Client: The target is a VapC family toxin from a Euzebyaceae bacterium: MILLDTHTLLWWLAGGSPLGGEAVKRISSRQTRVLVSAVSVFEIETKRRLGRLRAPQGVVDAVTAEGFDLLVLDGAQAELAGALEWSHRDPFDRLLVAQSRLRAAPLLTADAHIIDFEATAIPAF

The starting nanobody, numbered sequentially rather than by an antibody scheme, is: QVQLVESGGGSVQAGGSLRLSCAASGVTDDIFSMGWFRQAPGKQREFVAAIDLDDGKTYYADSVKGRFTITRDNAKNTMYLQMDSLKPEDTAVYYCNASAANIGHGFGNYWGQGTQVTVSS

The two are predicted to dock like this:
Amino acid sequence: MILLDTHTLLWWLAGGSPLGGEAVKRISSRQTRVLVSAVSVFEIETKRRLGRLRAPQGVVDAVTAEGFDLLVLDGAQAELAGALEWSHRDPFDRLLVAQSRLRAAPLLTADAHIIDFEATAIPAF
Amino acid sequence: QVQLVESGGGSVQAGGSLRLSCAASGVTDDIFSMGWFRQAPGKQREFVAAIDLDDGKTYYADSVKGRFTITRDNAKNTMYLQMDSLKPEDTAVYYCNASAANIGHGFGNYWGQGTQVTVSS
Repeated sequence: MILLDTHTLLWWLAGGSPLGGEAVKRISSRQTRVLVSAVSVFEIETKRRLGRLRAPQGVVDAVTAEGFDLLVLDGAQAELAGALEWSHRDPFDRLLVAQSRLRAAPLLTADAHIIDFEATAIPAF
Repeated sequence: QVQLVESGGGSVQAGGSLRLSCAASGVTDDIFSMGWFRQAPGKQREFVAAIDLDDGKTYYADSVKGRFTITRDNAKNTMYLQMDSLKPEDTAVYYCNASAANIGHGFGNYWGQGTQVTVSS
């Protein structure tokens, strides 16, 4: 199974065209369980409300329509996210990395900060 | 509809610089990222660089990190690619891309017509 980071989810919903062939292969495979975090839903809605992200409403419905599974955030994941020995300050990225580790779901991302830090991360491009 | 127009391509010698521009027009409010891709003759299209239009995060292919810089004009729907220390392997047609999200009504993924970059030895 894999976990999508927030922008990988948005690129996929936008048609997937900019994503790399490995990313498209994994997301479209019937043998791959694709997870989307409640953290990403929160990030999208927060940034949209603040005018920092252009995205339509209804992300939860779109995730469900794709056959992706929504992943809840639990206390152990939040505790690990806060404790990561990582200078990267973005709380959404820290939470996603923690969820990726504790669910054994490689994080599919284009963010170089995550790719450089997290050995199991899969490049989205 | 979104239209993308690239400019700034041309011929330079190895070690030289070029600056590519991509101007977006039309219904641009839903665009969340813009980027550059390239295709050399006989090769598949490959990712070069991207920028998130809201928070300014940038993304680079390993082959161009440290040599190419993607930026956006905050006042315009225009994205730039500064290409320094160019190598013959950077020779390709460069395409601008924009991604927009509109759930339930189809998503827009838009491409420009391309601009040629040629790097001579």

What is the site like?

Consultant: The target presents a hydrophobic patch around Leu10, Trp11, Leu13 and Ala14. Nearby are its His7, the basic Lys47 and Arg54, and the acidic Asp93 and Asp111. Every structure and binding effect here is computed, not measured. Each variant is compared with the template, the best design so far.

Client: Does D52Y+N102Q do anything to binding?

Consultant: Yes, it is predicted to strengthen it, and becomes the template. In CDR2, binder Asp52 contacts only target His7, while Tyr52 also reaches Leu10 and Trp11, plausibly burying more hydrophobic surface. Binder Gln102 makes no lasting contact.

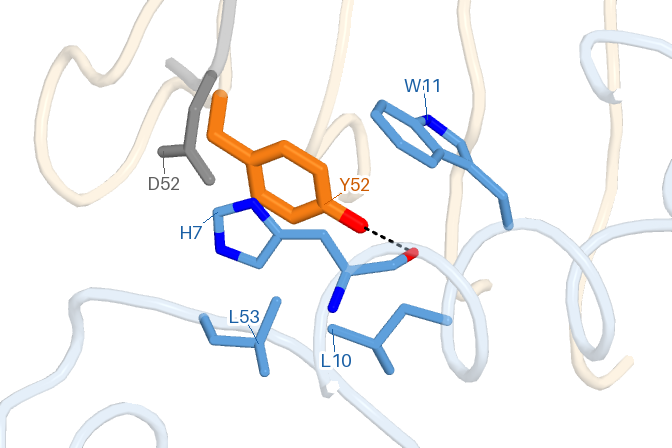
D52Y beside target His7, Leu10 and Trp11, with the old side chain gray, the new one orange and target residues blue. Dashes in these pictures mark polar contacts in a single prediction; the description keeps to bonds found in a majority of the models.

Client: With D30N+K57P+S99N, does the binder become less sticky?

Consultant: No, about equally sticky in the model, so the template stays. The binder gives up salt bridges from Asp30 to target Arg54 and from Lys57 to several aspartates. Pro57's packing on target His7 and Asn99's hydrogen bond to the Ser17 backbone may compensate.

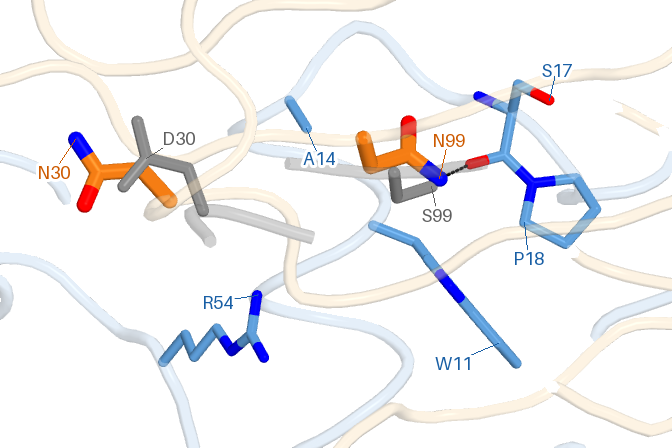
S99N and D30N with target Ala14, Ser17 and Arg54.

Client: How would binding shift with Q102D+I103P+F107W?

Consultant: It is expected to strengthen, and all three CDR3 substitutions carry forward. Binder Trp107 keeps phenylalanine's contacts with target Leu10, Leu13, Ala14 and Pro56, and its larger ring adds Ala55. Binder Asp102 gains a backbone hydrogen bond to target Arg54, against which Pro103 packs as isoleucine did. Their shares can't be separated.

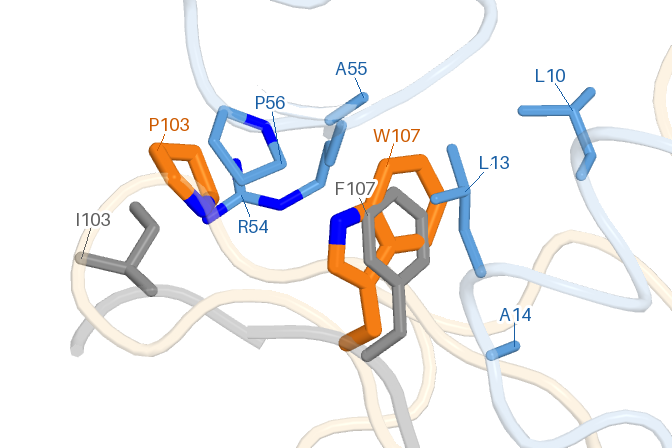
F107W and I103P with target Leu13, Arg54, Ala55 and Pro56.

Client: What does N97Q+G106D+G108Y do to affinity?

Consultant: It reduces predicted affinity. The new CDR3 side chains at most graze the target, while binder Asp102 loses its backbone bond to target Arg54, and Asp55 its bond to His7. Replacing two flexible glycines may distort the loop.

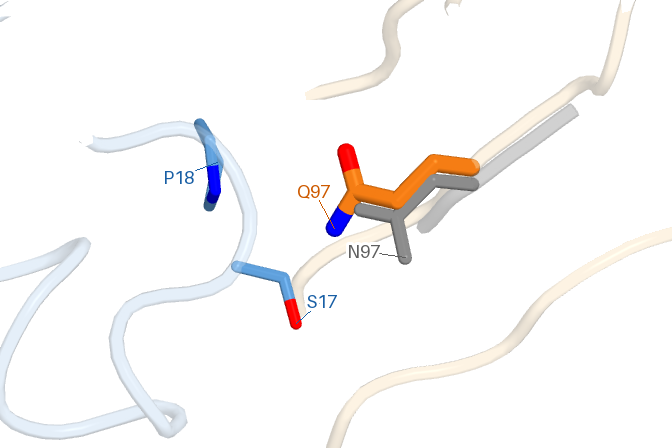
N97Q near target Ser17 and Pro18.

Client: Does F32Y+N97R+G108N affect binding?

Consultant: Yes, it sharply weakens modelled binding, leaving no reliable pose. Binder Phe32, in CDR1, lies against target Leu10, Ala14 and Leu53, where an added hydroxyl might fit poorly. Either CDR3 substitution could also be responsible.

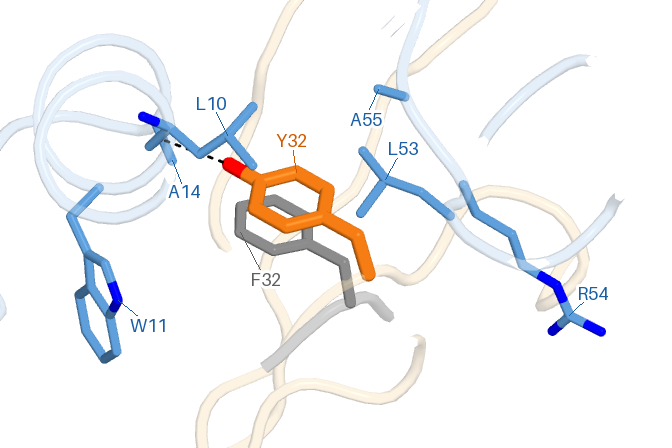
F32Y with target Leu10, Ala14 and Leu53.

Client: Is D29N+S33M+S99T less sticky?

Consultant: Yes, much less, by prediction. Binder Ser33 hydrogen-bonds to target Trp11, whereas Met33 only packs there, and neighboring Phe32 and Tyr52 lose hydrophobic contacts, suggesting crowding. Binder Asn29 gains a hold on target Arg54, and Thr99 remains marginal.

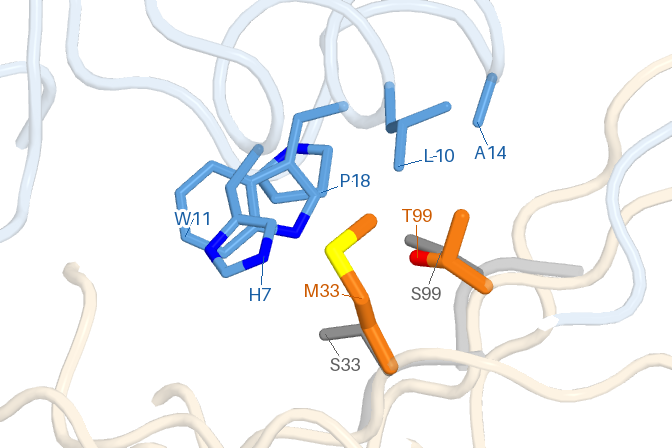
S99T and S33M around target Trp11, Ala14 and Pro18.

Client: How would binding respond to F32K+Y59H+A101P?

Consultant: It would likely weaken greatly, and the model cannot place the binder with confidence. Lysine puts a charge in Phe32's hydrophobic niche, a plausible cost. But binder Tyr59's broad contacts, including target His7 and Trp11, and Ala101's contact with Ala55 are also at stake.

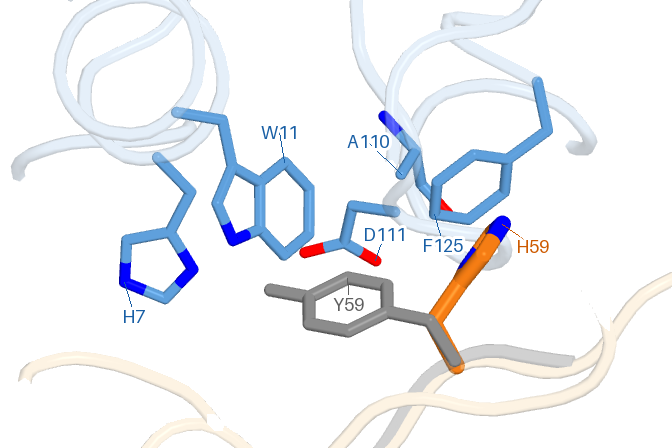
Y59H, laid onto the template's pose, with target His7, Trp11 and Asp111.

Client: And the effect of D54N+G106V on affinity?

Consultant: Computed affinity falls. Binder Asp54 forms a salt bridge with target Lys47; neutral Asn54 loses it and bonds to the Gly51 backbone instead. Binder Val106 finds no stable partner. The missing charge may matter, though the substitutions aren't separated.

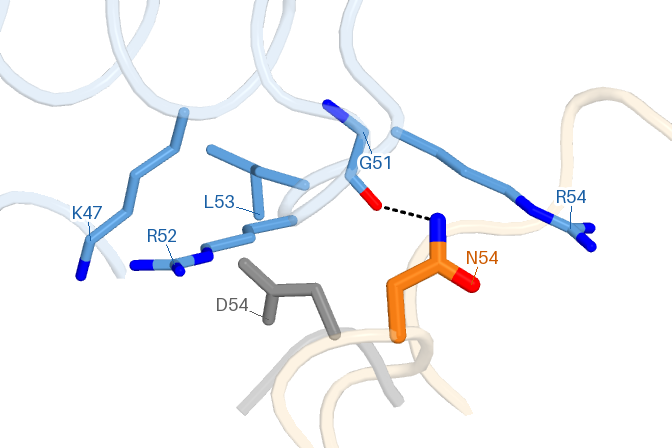
D54N with target Lys47, Gly51 and Arg52.

Client: Does D30S do anything?

Consultant: Yes, it strengthens predicted binding and joins the template. Binder Ser30 gives up aspartate's salt bridge and only brushes target Arg54, while binder Asp29 now packs against that arginine. Binder Lys57 also loses its bridge to target Asp93, so the contacts don't readily explain the gain.

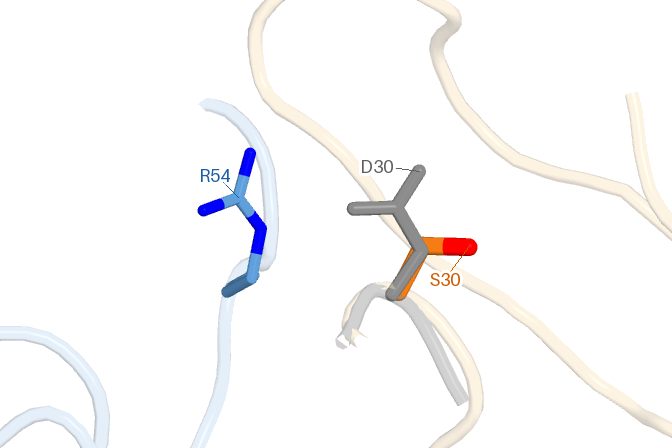
D30S beside target Arg54.

Client: Does Y59I+H105L+N109A make it less sticky?

Consultant: No, stickier in the model, and this becomes the template. Binder Ile59 keeps only target Ala110 among tyrosine's partners, and Leu105, like histidine, has no persistent contact. However, binder Ala109 gains a backbone hydrogen bond to target Ala14, Phe32 packs on Trp11, and Asp54 bonds to His7. The interface may simply settle better.

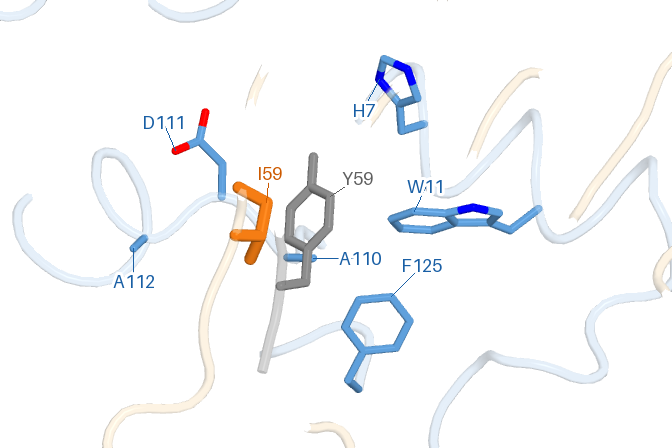
Y59I with target His7, Trp11 and Ala110.

Client: Where would S33I+Y52I+W107V take binding?

Consultant: Far lower, by prediction, with no trustworthy pose. The binder loses the hydroxyl that bonds to target Trp11 and two rings that cover the hydrophobic patch. Branched aliphatic side chains probably can't replace them all.

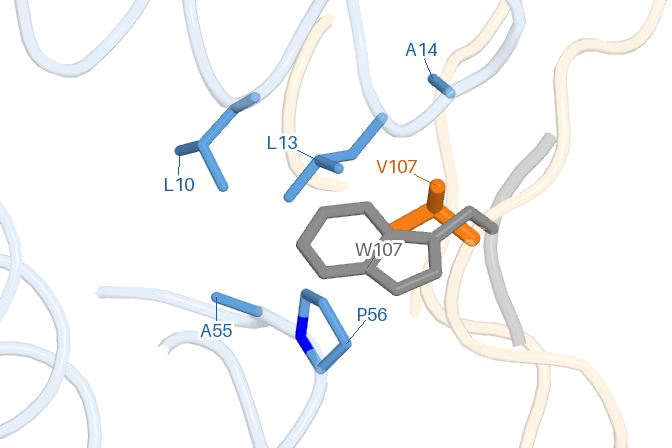
W107V with target Leu10, Leu13, Ala14 and Pro56.

Client: What does D29S+S30G+W107Y do to affinity?

Consultant: Predicted affinity drops steeply, and the pose is uncertain. Binder Ser29 cannot keep aspartate's salt bridge to target Arg54, Gly30 may loosen CDR1, and Tyr107 brings a hydroxyl toward the nonpolar surface that tryptophan covers. Any could contribute.

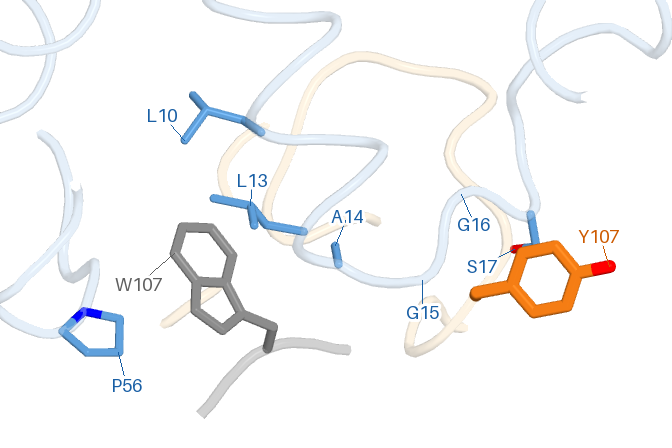
W107Y, laid onto the template's pose, with target Leu10, Leu13 and Ala14.

Client: Does S33R matter to binding?

Consultant: Yes, alone it severely weakens modelled binding, and no dependable pose emerges. A long, charged arginine probably cannot fit where the binder's small serine bonds to target Trp11.

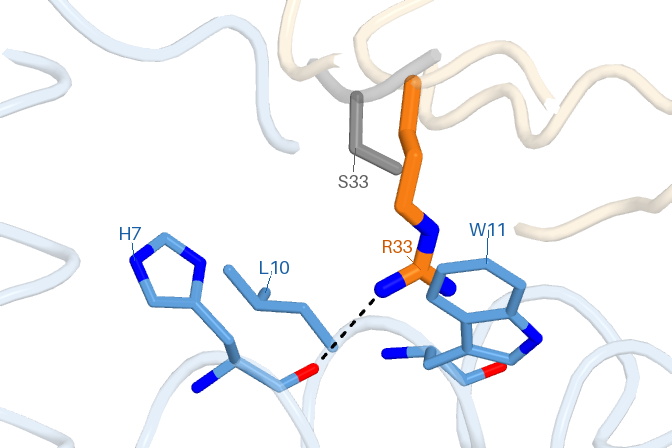
S33R with target His7, Leu10 and Trp11.

Client: Is the binder less sticky with S30T+S33W+D102Y?

Consultant: Yes, far less in the prediction, which settles on no clear pose. Tryptophan adds bulk at binder position 33, and Tyr102 removes the salt bridge that Asp102 now makes with target Arg54. Thr30 replaces a serine with little contact.

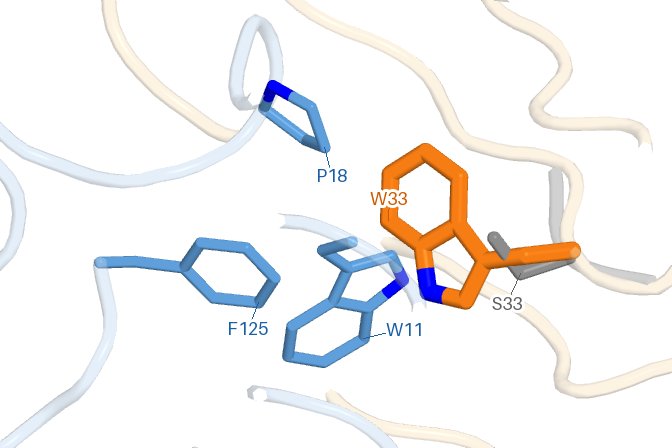
S33W with target Trp11, Pro18 and Phe125.

Client: How would binding shift with Y52D?

Consultant: It would likely weaken. Restoring the binder's aspartate gives a hydrogen bond to target His7 but sacrifices packing on His7 and Trp11, and binder Asp55 loses its bridge to Lys47. This single reversal shows that the model prefers tyrosine here.

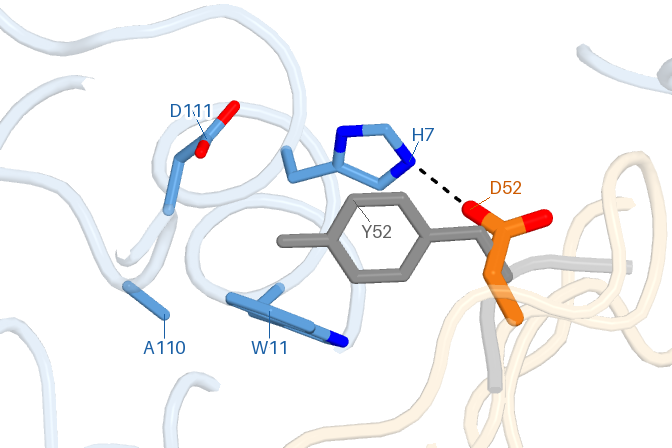
Y52D with target His7, Trp11 and Asp111.

Client: What does D29A+S33A+D54E do to affinity?

Consultant: It greatly reduces computed affinity. Binder Ala29 loses the salt bridge to target Arg54, and Ala33 the hydrogen bond to Trp11. Glu54 still pairs with target Lys47 but drops His7, and binder Asp55 loses Lys47. Smallness may not suffice at position 33, though alanine isn't tested alone.

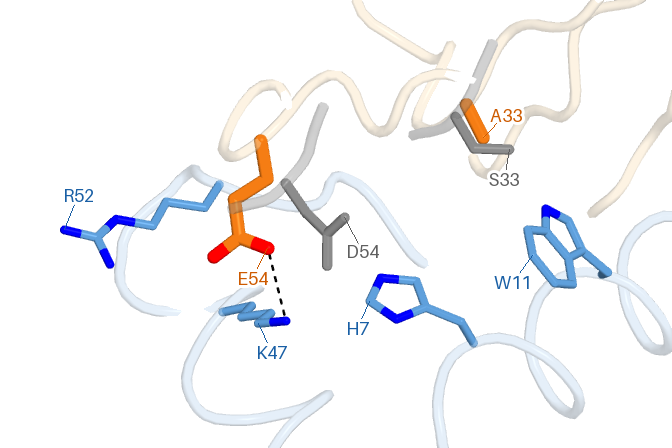
D54E and S33A with target His7, Trp11 and Lys47.

Client: Which design comes out best?

Consultant: The one carrying D30S+D52Y+Y59I+N102D+I103P+H105L+F107W+N109A. It is predicted to bind far better than the start, with a confidently modelled interface: QVQLVESGGGSVQAGGSLRLSCAASGVTDSIFSMGWFRQAPGKQREFVAAIYLDDGKTIYADSVKGRFTITRDNAKNTMYLQMDSLKPEDTAVYYCNASAADPGLGWGAYWGQGTQVTVSS

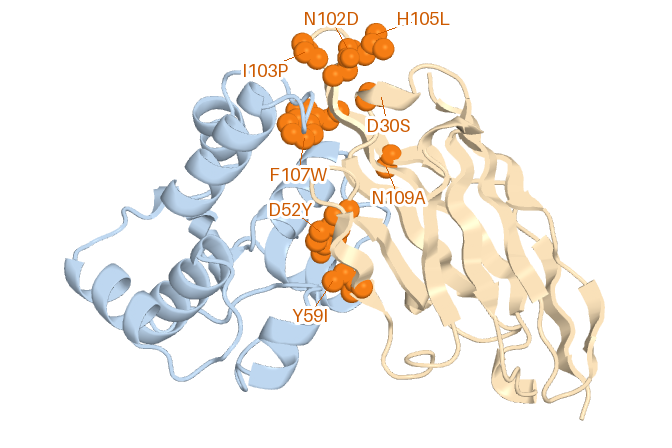
The final complex, with the target pale blue, the binder pale orange and side chains that differ from the start as orange spheres.

Client: So what does this target want from a binder?

Consultant: The predictions favor aromatic rings over its hydrophobic patch: binder Phe32, Tyr52 and Trp107, with the most direct evidence for Tyr52. They also favor the small, hydrogen-bonding Ser33 against target Trp11. Every variant replacing it fares much worse, although only arginine is tested alone.

Around that core, the best design pairs binder Asp29 and Asp102 with target Arg54, Asp54 and Asp55 with Lys47, and Lys57 with Asp111. Not every salt bridge pays, since serine outperforms aspartate at binder position 30.

The predictions argue against bulk at binder position 33 and aspartate at 52. More tentatively, because those substitutions come in groups, they argue against polar groups at 32, smaller side chains at 107, and replacing the CDR3 glycines at 106 and 108.